# Fitting a helical minibinder to the loops of an archaeal hydrolase

The surface covered by this binder was made mostly of loops, with a few helical residues alongside. It offered exposed prolines and other nonpolar side chains, several acidic glutamates, and stretches of backbone available for hydrogen bonding. It belonged to an archaeal cysteine hydrolase of the isochorismatase family.

Target sequence: MNLEPDTTAVVVVDMQNGFCHPEGALYAPGSEAVIEPIAELLERAQAAGVAIVYTRDVHPPEQFEDTHYYDEFERWGEHVVEGTWGAEIVDELPAEEADLIVEKHTYNAFYETELEGWLSARGITDLVFCGTLANVCVLHTGGSAGLRDFRPVLVEDCIGHIEEDHREYALEHADWLFGEVVESDDLEFASTRRRDDPASSG

The starting design was a 64-residue minibinder that met this surface with two helices.

Starting sequence: MTLTPEEELAELIEEQRALGAEYREVTAELPTSDDPEAAKRILKELYEQFRATQQRMAYVRKQQ

The predicted pose of the binder on its target:
Amino acid sequence: MNLEPDTTAVVVVDMQNGFCHPEGALYAPGSEAVIEPIAELLERAQAAGVAIVYTRDVHPPEQFEDTHYYDEFERWGEHVVEGTWGAEIVDELPAEEADLIVEKHTYNAFYETELEGWLSARGITDLVFCGTLANVCVLHTGGSAGLRDFRPVLVEDCIGHIEEDHREYALEHADWLFGEVVESDDLEFASTRRRDDPASSG
Amino acid sequence: MTLTPEEELAELIEEQRALGAEYREVTAELPTSDDPEAAKRILKELYEQFRATQQRMAYVRKQQ
């Protein structure tokens, strides 16, 4: 699969210390396992001039004391609290070189964030998803992208998990309903515009 | 012998590290497994252990 660099963004979902390292409150070994493949994908994408977006799931401390509809924090405990090590993107990824870092408070990086507006203003049409978890933030954000007329491309060897059946379901569901599932080796970021094309000479 | 919350948290983190190493080993072998259903049962059991460990960590952190 080839994606045009100037209309593509890589979206790195929630690759944060709290999910990716054993000291993290919600450590997922399948998310730790994809750090290196994601770093390799990002190197190729950055070399091609593809936009790089990170998302961070972040909660203010008071959110763990109040609930609205159900108490996620009673189910999962405190995690990715604002200002903590757990909330930071893993040091292994070059987040300081990102074109955008989106902070979100839900499983959906489009919900009440600047993400859609930022992508649309740059003429981005294709979103390459990696990060964690396959069945949670990746699935919800990927599905939301499809509803907003972006083309979701899920990179299965760059998507983290904690339970294998959850990973399989999420990838099958995405492929069936809203996106394309590929391996990172099947992606290319080569410009296909011809130099003698009048539109490209501008 | 009673562990402090800090000492208990350190033991739970080491338990997570050990479970994580086993999870990664089993998942790495899954594509070439002679019995993938048995491997998936092991992964599901590890997941339940992660959940229990993480719930205990959340409880211990509240004691600090």
């Amino acid at each position: 699969m080839n994606l045009e660099p100037d209309t593509t963004a890589v979206v790195v979902v929630d690759m944060q210390n709290g999910f990716c390292h054993p000291e993290g409150a919600l450590y997922a070994p399948g998310s730790e396992a994809v750090i290196e493949p994601i770093a390799e994908l990002l190197e190729r994408a950055q070399a091609a001039g593809v936009a790089i977006v990170y998302t961070r799931d972040v909660h203010p401390p008071e959110q763990f004391e109040d609930t609205h509809y159900y108490d996620e924090f009673e189910r999962w405990g405190e995690h990715v609290v604002e200002g903590t090590w757990g909330a930071e993107i893993v040091d292994e990824l070059p987040a300081e070189e990102a074109d955008l870092i989106v902070e979100k408070h839900t499983y959906n990086a489009f919900y009440e964030t600047e993400l859609e507006g930022w992508l649309s203003a740059r003429g981005i049409t294709d979103l390459v998803f990696c990060g964690t978890l396959a069945n949670v933030c990746v699935l919800h954000t990927g599905g939301s992208a499809g509803l907003r007329d972006f083309r979701p491309v899920l990179v299965e060897d760059c998507i983290g998990h904690i339970e294998e059946d959850h990973r399989e379901y999420a990838l099958e569901h995405a492929d069936w309903l809203f996106g394309e599932v590929v391996e990172s080796d099947d992606l290319e970021f080569a410009s296909t515009r011809r130099r003698d094309d009048p539109a490209s000479s501008g | 012998m009673t562990l402090t919350p800090e000492e208990e948290l350190a033991e739970l983190i080491e338990e997570q590290r050990a479970l994580g190493a086993e999870y990664r080993e089993v998942t790495a072998e899954l594509p070439t497994s002679d019995d993938p259903e048995a491997a998936k049962r092991i992964l599901k059991e590890l997941y339940e252990q992660f959940r229990a460990t993480q719930q205990r960590m959340a409880y211990v952190r509240k004691q600090q």

Every structure and every verdict on binding here came from computation, not from experiment. In each trial, a script mutated the running best, and the new binder was compared with it.

## The central proline and its neighboring loop

Trial 1 combined Gly20Phe, Phe50Trp and Arg51Ser. The binder's Gly20 had only grazed target Tyr27 and Pro29, while Phe50 rested against both and against target Ile162. Binder Arg51 lay on target Trp76. The combination was predicted to be severely damaging, and no reliable binding pose emerged. Two enlarged side chains may have crowded the same proline, but their effect could not be separated from the loss of the arginine.

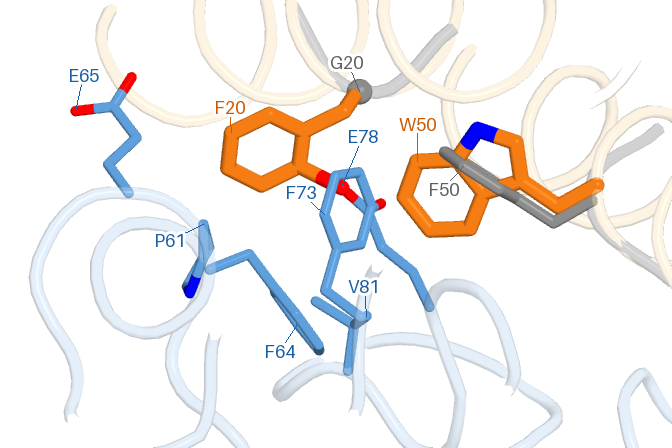
Phe50Trp and Gly20Phe near target Phe64, Phe73 and Glu78, with the earlier binder overlaid on the new pose; old side chains are gray, new ones orange and target residues blue. Only one of the repeated predictions is pictured each time, with dashes for its possible hydrogen bonds; only those that persist from model to model count as bonds in the text.

Trial 2 made one mutation, Gln16Ile, replacing a glutamine that hydrogen-bonded to the backbone of target Pro22 and leaned on target Tyr27. The prediction was strongly damaging, leaving the binder's placement uncertain. Isoleucine has no side-chain amide and branches close to the backbone, so it probably could not reproduce either the bond or the fit.

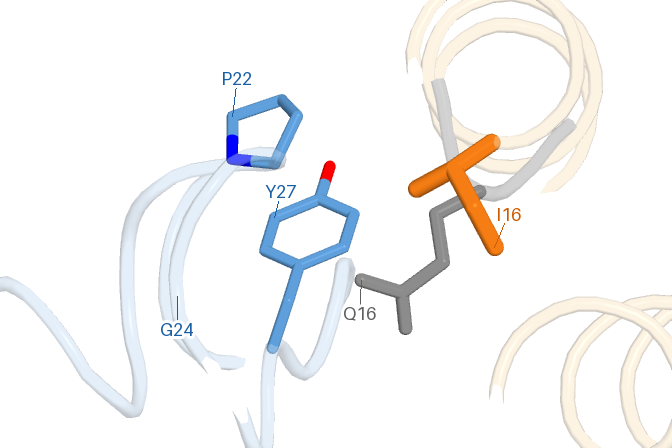
Gln16Ile beside target Pro22, Gly24 and Tyr27.

## The acidic rim

Trial 3 removed three positive charges through Arg17Met, Lys40Ile and Lys44Thr. Binder Arg17 had touched target Pro22 and formed a salt bridge with target Glu23. Lys40 had paired with target Glu168, and Lys44 had just brushed target Glu163. Together the mutations were predicted to be highly damaging, with no dependable pose. Poorer charge matching with this acidic surface was a plausible cause, though no single mutation could be blamed.

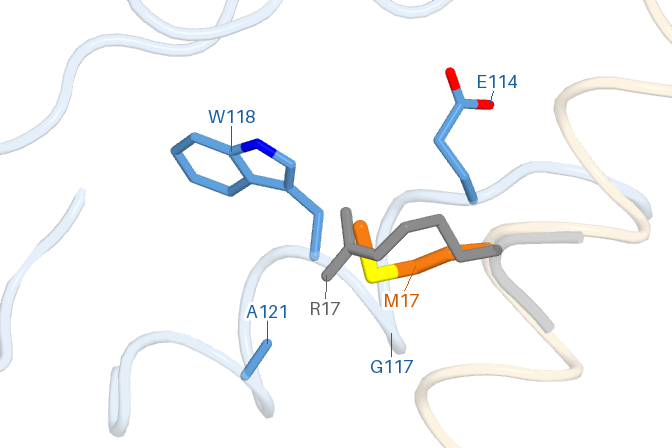
Arg17Met with target Glu114, Trp118 and Ala121, the earlier binder overlaid on the new pose.

In trial 4, Arg24Phe replaced an arginine that made a salt bridge to target Glu32, hydrogen-bonded to target Tyr27 and lay against target Pro29 and Ala33. This alone was predicted to be very damaging, and the complex could not be modelled with confidence. A phenyl ring can cover nonpolar surface, but it likely made a poor substitute for a flexible chain with a charged tip.

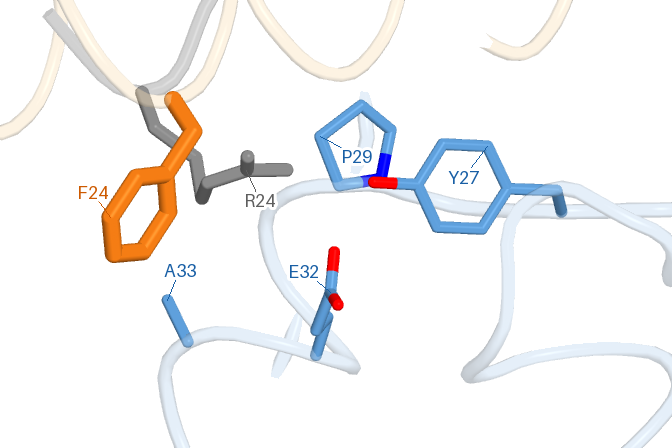
Arg24Phe among target Tyr27, Pro29, Glu32 and Ala33.

## The exposed loop backbones

Trial 5 brought together Tyr23Thr, Lys44Tyr and Tyr47Val. Binder Tyr23 had contacted target Pro29, His161 and Ile162, with hydrogen bonds to that histidine and to the target backbone from Ile162 to Glu164. Tyr47 had covered target Ile162 and Glu163, and Lys44 had skimmed the latter. The set was predicted to be severely damaging and gave no trustworthy pose. Shortening both tyrosines to β-branched residues, which also suit helices poorly, may have left this loop unsupported.

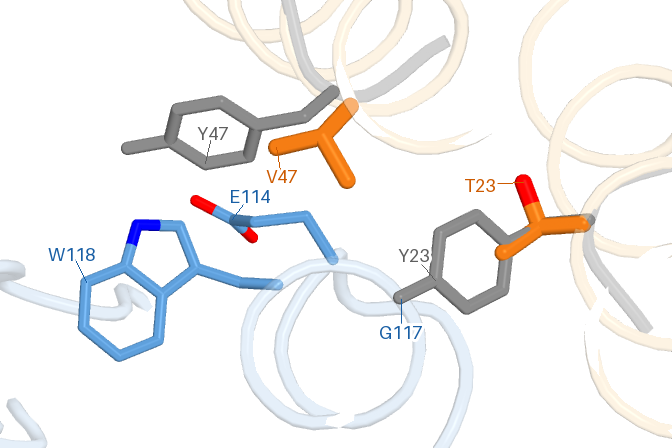
Tyr23Thr and Tyr47Val with target Glu114, Gly117 and Trp118, the earlier binder overlaid on the new pose.

Trial 6 tried Tyr23His, Arg61Leu and Lys62Ala. Besides Tyr23 and its network around target His161, this affected Arg61, which bonded to the backbone of target Glu23, and Lys62, which had no lasting contact. The predicted effect was heavily damaging, and the pose was unresolved. Histidine's shorter reach and leucine's inability to donate a side-chain hydrogen bond could each have contributed.

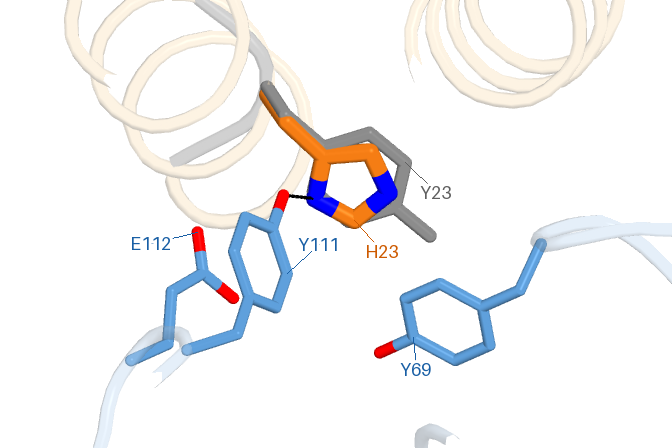
Tyr23His with target Tyr69, Tyr111 and Glu112, the earlier binder overlaid on the new pose.

Trial 7 tested Gln54Asn. The glutamine had rested on target Leu26 and hydrogen-bonded to the backbone of target Tyr27. Removing one methylene group was predicted to be strongly damaging, and no convincing pose remained. Because asparagine keeps the amide, the result suggested that reach and geometry mattered here.

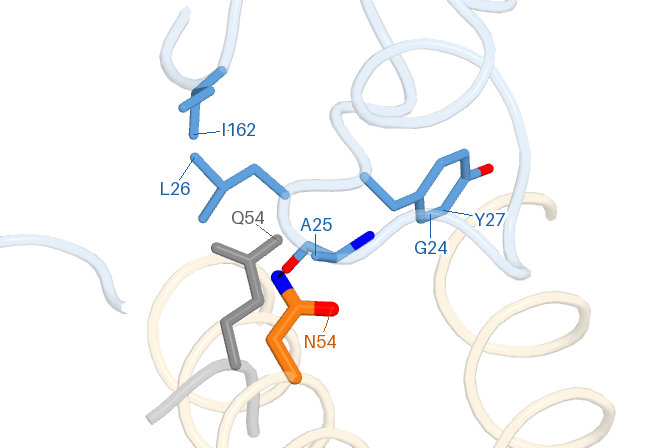
Gln54Asn near target Ala25, Leu26, Tyr27 and Ile162.

## Between target Pro29 and Ile162

Trial 8 introduced Phe50Ile, exchanging the ring that sat against target Tyr27, Pro29 and Ile162. The mutation was predicted to be advantageous, and this design became the running best.

Ile50 touched only target Pro29. Elsewhere, binder Arg24 gained packing against target Glu32 but lost its hydrogen bond to target Tyr27, and binder Arg17 lost its salt bridge to target Glu23. These contacts did not readily explain the gain. A more compact hydrophobic side chain may simply have fitted the proline better.

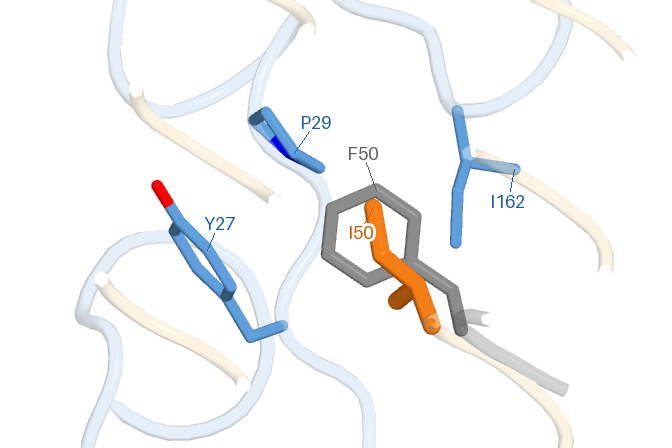
Phe50Ile with target Tyr27, Pro29 and Ile162.

Trial 9 added Tyr23Trp, Tyr47Asn and Glu48Arg to the Ile50 design. There, binder Tyr23 touched target Pro29, His161 and Ile162, bonding to the histidine and to the backbone of target Ile162 and Glu164. Tyr47 lay on target Ile162 and Glu163, while Glu48 had no persistent partner on the target. The prediction was advantageous, so all three mutations joined Ile50 in the running best.

Trp23 spread over target Pro29, Gly30 and His161 without the tyrosine's hydrogen bonds. Asn47 touched target Ile162 and hydrogen-bonded both to its backbone and to target Glu163. Arg48 made no regular contact. Farther away, binder Gln16 traded its backbone bonds to target Pro22 and Gly24 for packing on that proline, binder Met57 met target Glu23, and binder Arg24 stopped packing against target Glu32.

The binder may have divided the work better, with tryptophan covering surface and asparagine holding the loop. Arg48 could also have improved the overall charge match, and none of the three was tested alone.

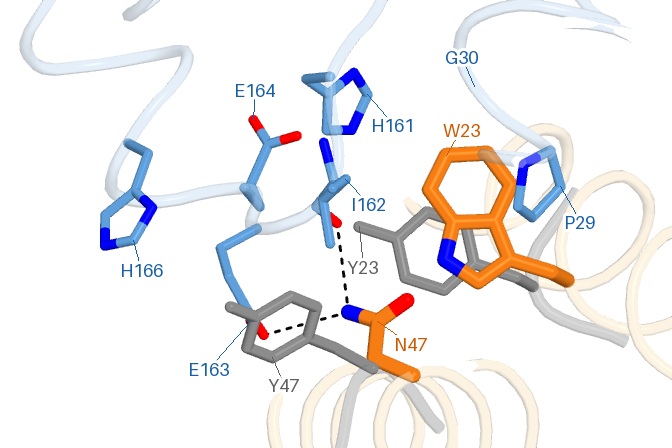
Tyr23Trp and Tyr47Asn beside target Pro29, Gly30, His161, Ile162 and Glu163.

## The helix carrying target Ala33

Trial 10 combined Arg24Glu, Ile50Leu and Arg61Asp. In the running best, Arg24 rested on target Ala33, Ile50 touched target Pro29, and Arg61 bonded to the backbone of target Glu23. The trio was predicted to be severely damaging, with no credible placement of the binder. Two new negative charges near target glutamates probably caused repulsion, although the leucine's share was unknown.

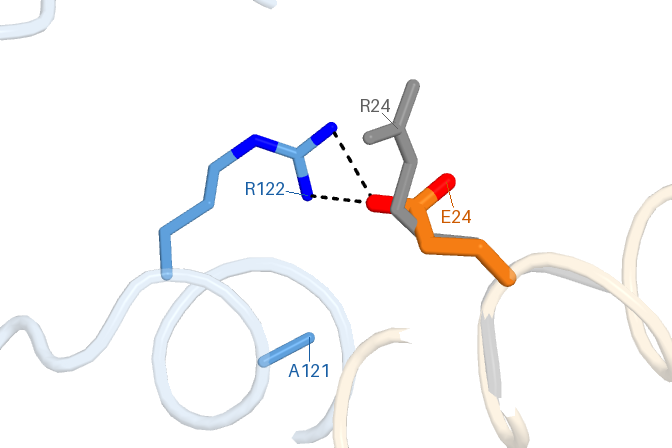
Arg24Glu with target Ala121 and Arg122, the earlier binder overlaid on the new pose.

Trial 11 made Arg24Leu, Asn47Tyr and Gln54Asn. Arg24 had contacted target Ala33, Asn47 had bonded to target Ile162 and Glu163, and Gln54 had engaged target Leu26 and Tyr27. This was predicted to be very damaging, and the pose was too uncertain to interpret. Gln54Asn was a natural suspect after trial 7, but the other two mutations might have added to the loss.

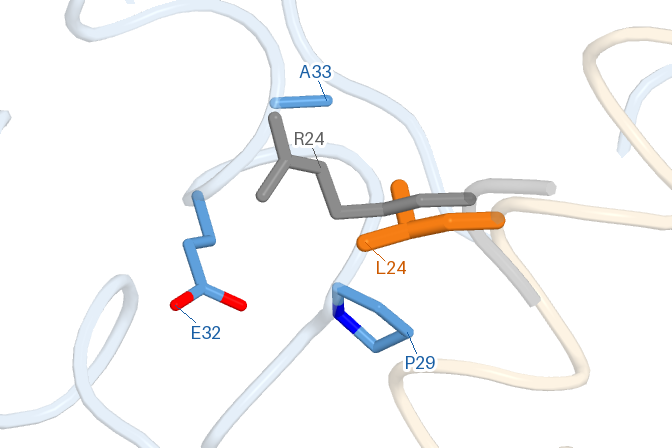
Arg24Leu near target Pro29, Glu32 and Ala33.

## Across both loops

Trial 12 tested Ile13Val, Trp23Tyr and Asn47Arg. Binder Ile13 had leaned on target Glu23, Trp23 had covered target Pro29, Gly30 and His161, and Asn47 had held target Ile162 and Glu163. The outcome was predicted to be damaging.

Val13 kept its contact. Tyr23 hydrogen-bonded to target His161 and the backbone of target Ile162 but left target Gly30 uncovered. Arg47 formed a salt bridge with target Glu163 and gave up asparagine's backbone bond. The new polar contacts apparently did not compensate for what was removed.

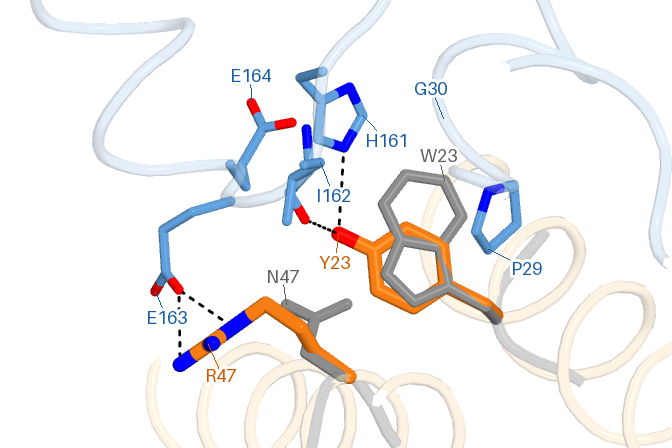
Trp23Tyr and Asn47Arg with target Pro29, Gly30, His161, Ile162 and Glu163.

Trial 13 changed the second helix through Ile50Leu, Arg51Lys and Gln54Phe. The old residues had touched target Pro29, Trp76 and Leu26, respectively, and Gln54 had also bonded to the backbone of target Tyr27. Against the running best, the set was predicted to be damaging.

Leu50 reached target Pro29 and Ile162, Lys51 stayed on target Trp76, and Phe54 lay across target Ala25, Leu26 and Tyr27. Among other shifts, binder Gln16 regained its bond to target Pro22, but binder positions 47 and 54 both lost their bonds to the target backbone. Those losses may have outweighed the broader packing.

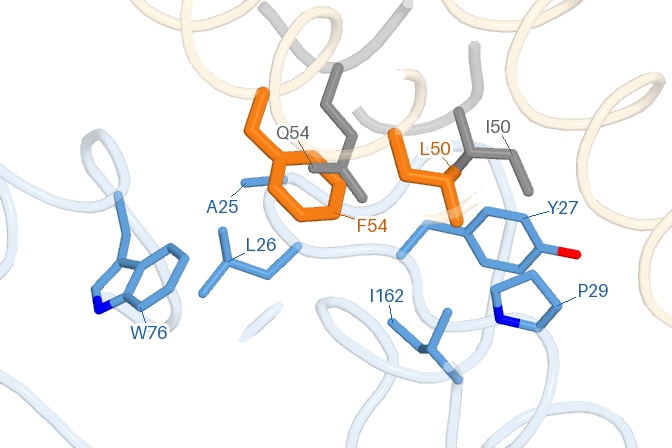
Gln54Phe and Ile50Leu among target Ala25, Leu26, Tyr27, Pro29 and Ile162.

## Around target Pro22 and Glu23

Trial 14 introduced Arg17Met, Ile50Ala and Arg61Met. Arg17 had rested on target Pro22 and Ile50 on target Pro29, while Arg61 bonded to the backbone of target Glu23. The predicted result was highly damaging, with no reliable pose. Alanine may have been too small to support the proline, and the methionines removed positive charge near an acidic loop.

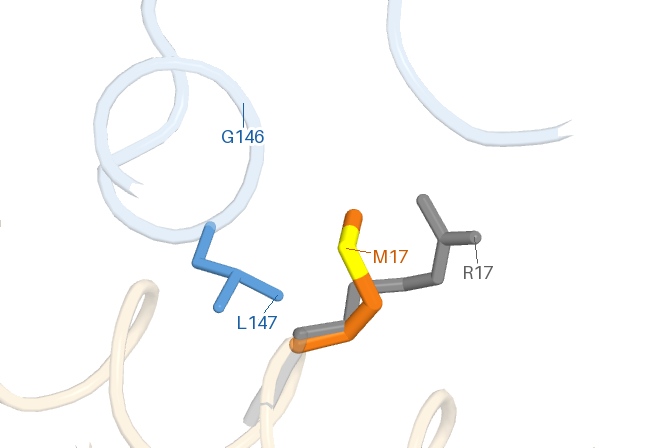
Arg17Met with target Gly146 and Leu147, the earlier binder overlaid on the new pose.

Trial 15 combined Ile13Lys, Gly20Ala and Trp23Tyr. Ile13 had touched target Glu23, Gly20 had lain just within reach of target Tyr27 and Pro29, and Trp23 had covered target Pro29, Gly30 and His161. These mutations were predicted to be strongly damaging.

Lys13 gained a salt bridge to target Glu23, and Ala20 met target Tyr27, as did binder Ile50 and Gln54. Tyr23 touched target Pro29 and bonded to the backbone of target Ile162, but missed the tryptophan's other partners. Binder Arg17, Arg24 and Met57 lost their packing contacts. The added methyl at position 20 might have nudged the helix, though this was not isolated.

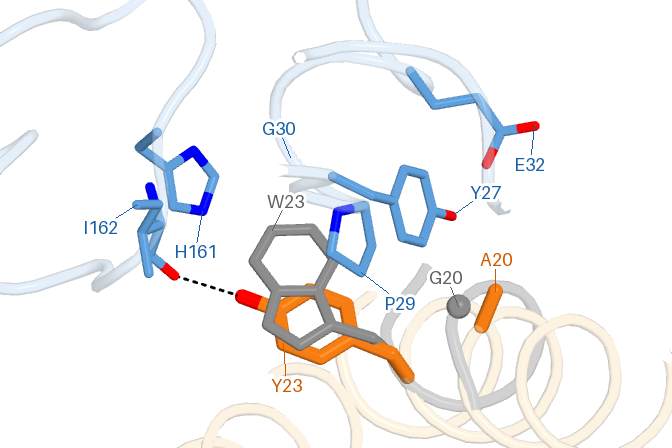
Trp23Tyr and Gly20Ala near target Tyr27, Pro29, Gly30, His161 and Ile162.

## The whole interface

The overall best design came from trial 9 and carried Tyr23Trp, Tyr47Asn, Glu48Arg and Phe50Ile. Together these were predicted to be highly advantageous relative to the start, and the interface was modelled with confidence.

Final sequence: MTLTPEEELAELIEEQRALGAEWREVTAELPTSDDPEAAKRILKELNRQIRATQQRMAYVRKQQ

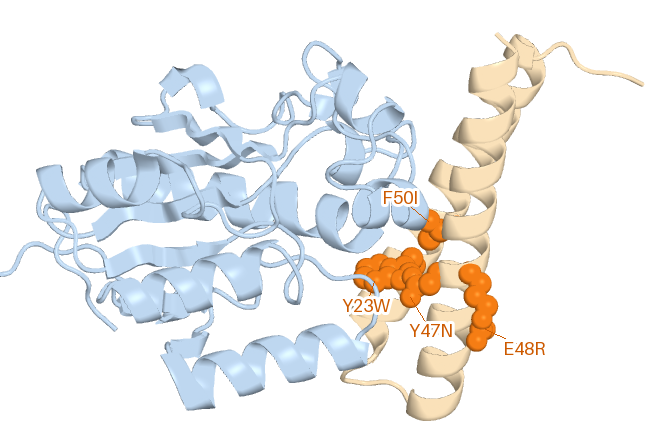
The final complex, with the target pale blue, the binder pale orange and side chains that differ from the start as orange spheres.

The predictions favored a binder that covered target Pro29 with a compact isoleucine at position 50 and a broad tryptophan at 23. Around that center, they favored polar side chains able to reach loop backbone: Asn47 for target Ile162, Gln54 for target Tyr27 and Arg61 for target Glu23. Support for Trp23, Asn47 and Arg61 came only from combined mutations, whereas single mutations supported Ile50, Gln54, Gln16 and Arg24 over the alternatives tried alone. Binder Ile13, Arg17, Arg51 and Met57 completed the packing.

The predictions argued against shortening Gln54, placing isoleucine at 16 or placing phenylalanine at 24. More tentatively, they disfavored enlarging Gly20 and removing or reversing positive charge along the acidic rim. Extra salt bridges or wider packing did not guarantee stronger predicted binding, which seemed to depend more on side chains of suitable length and shape.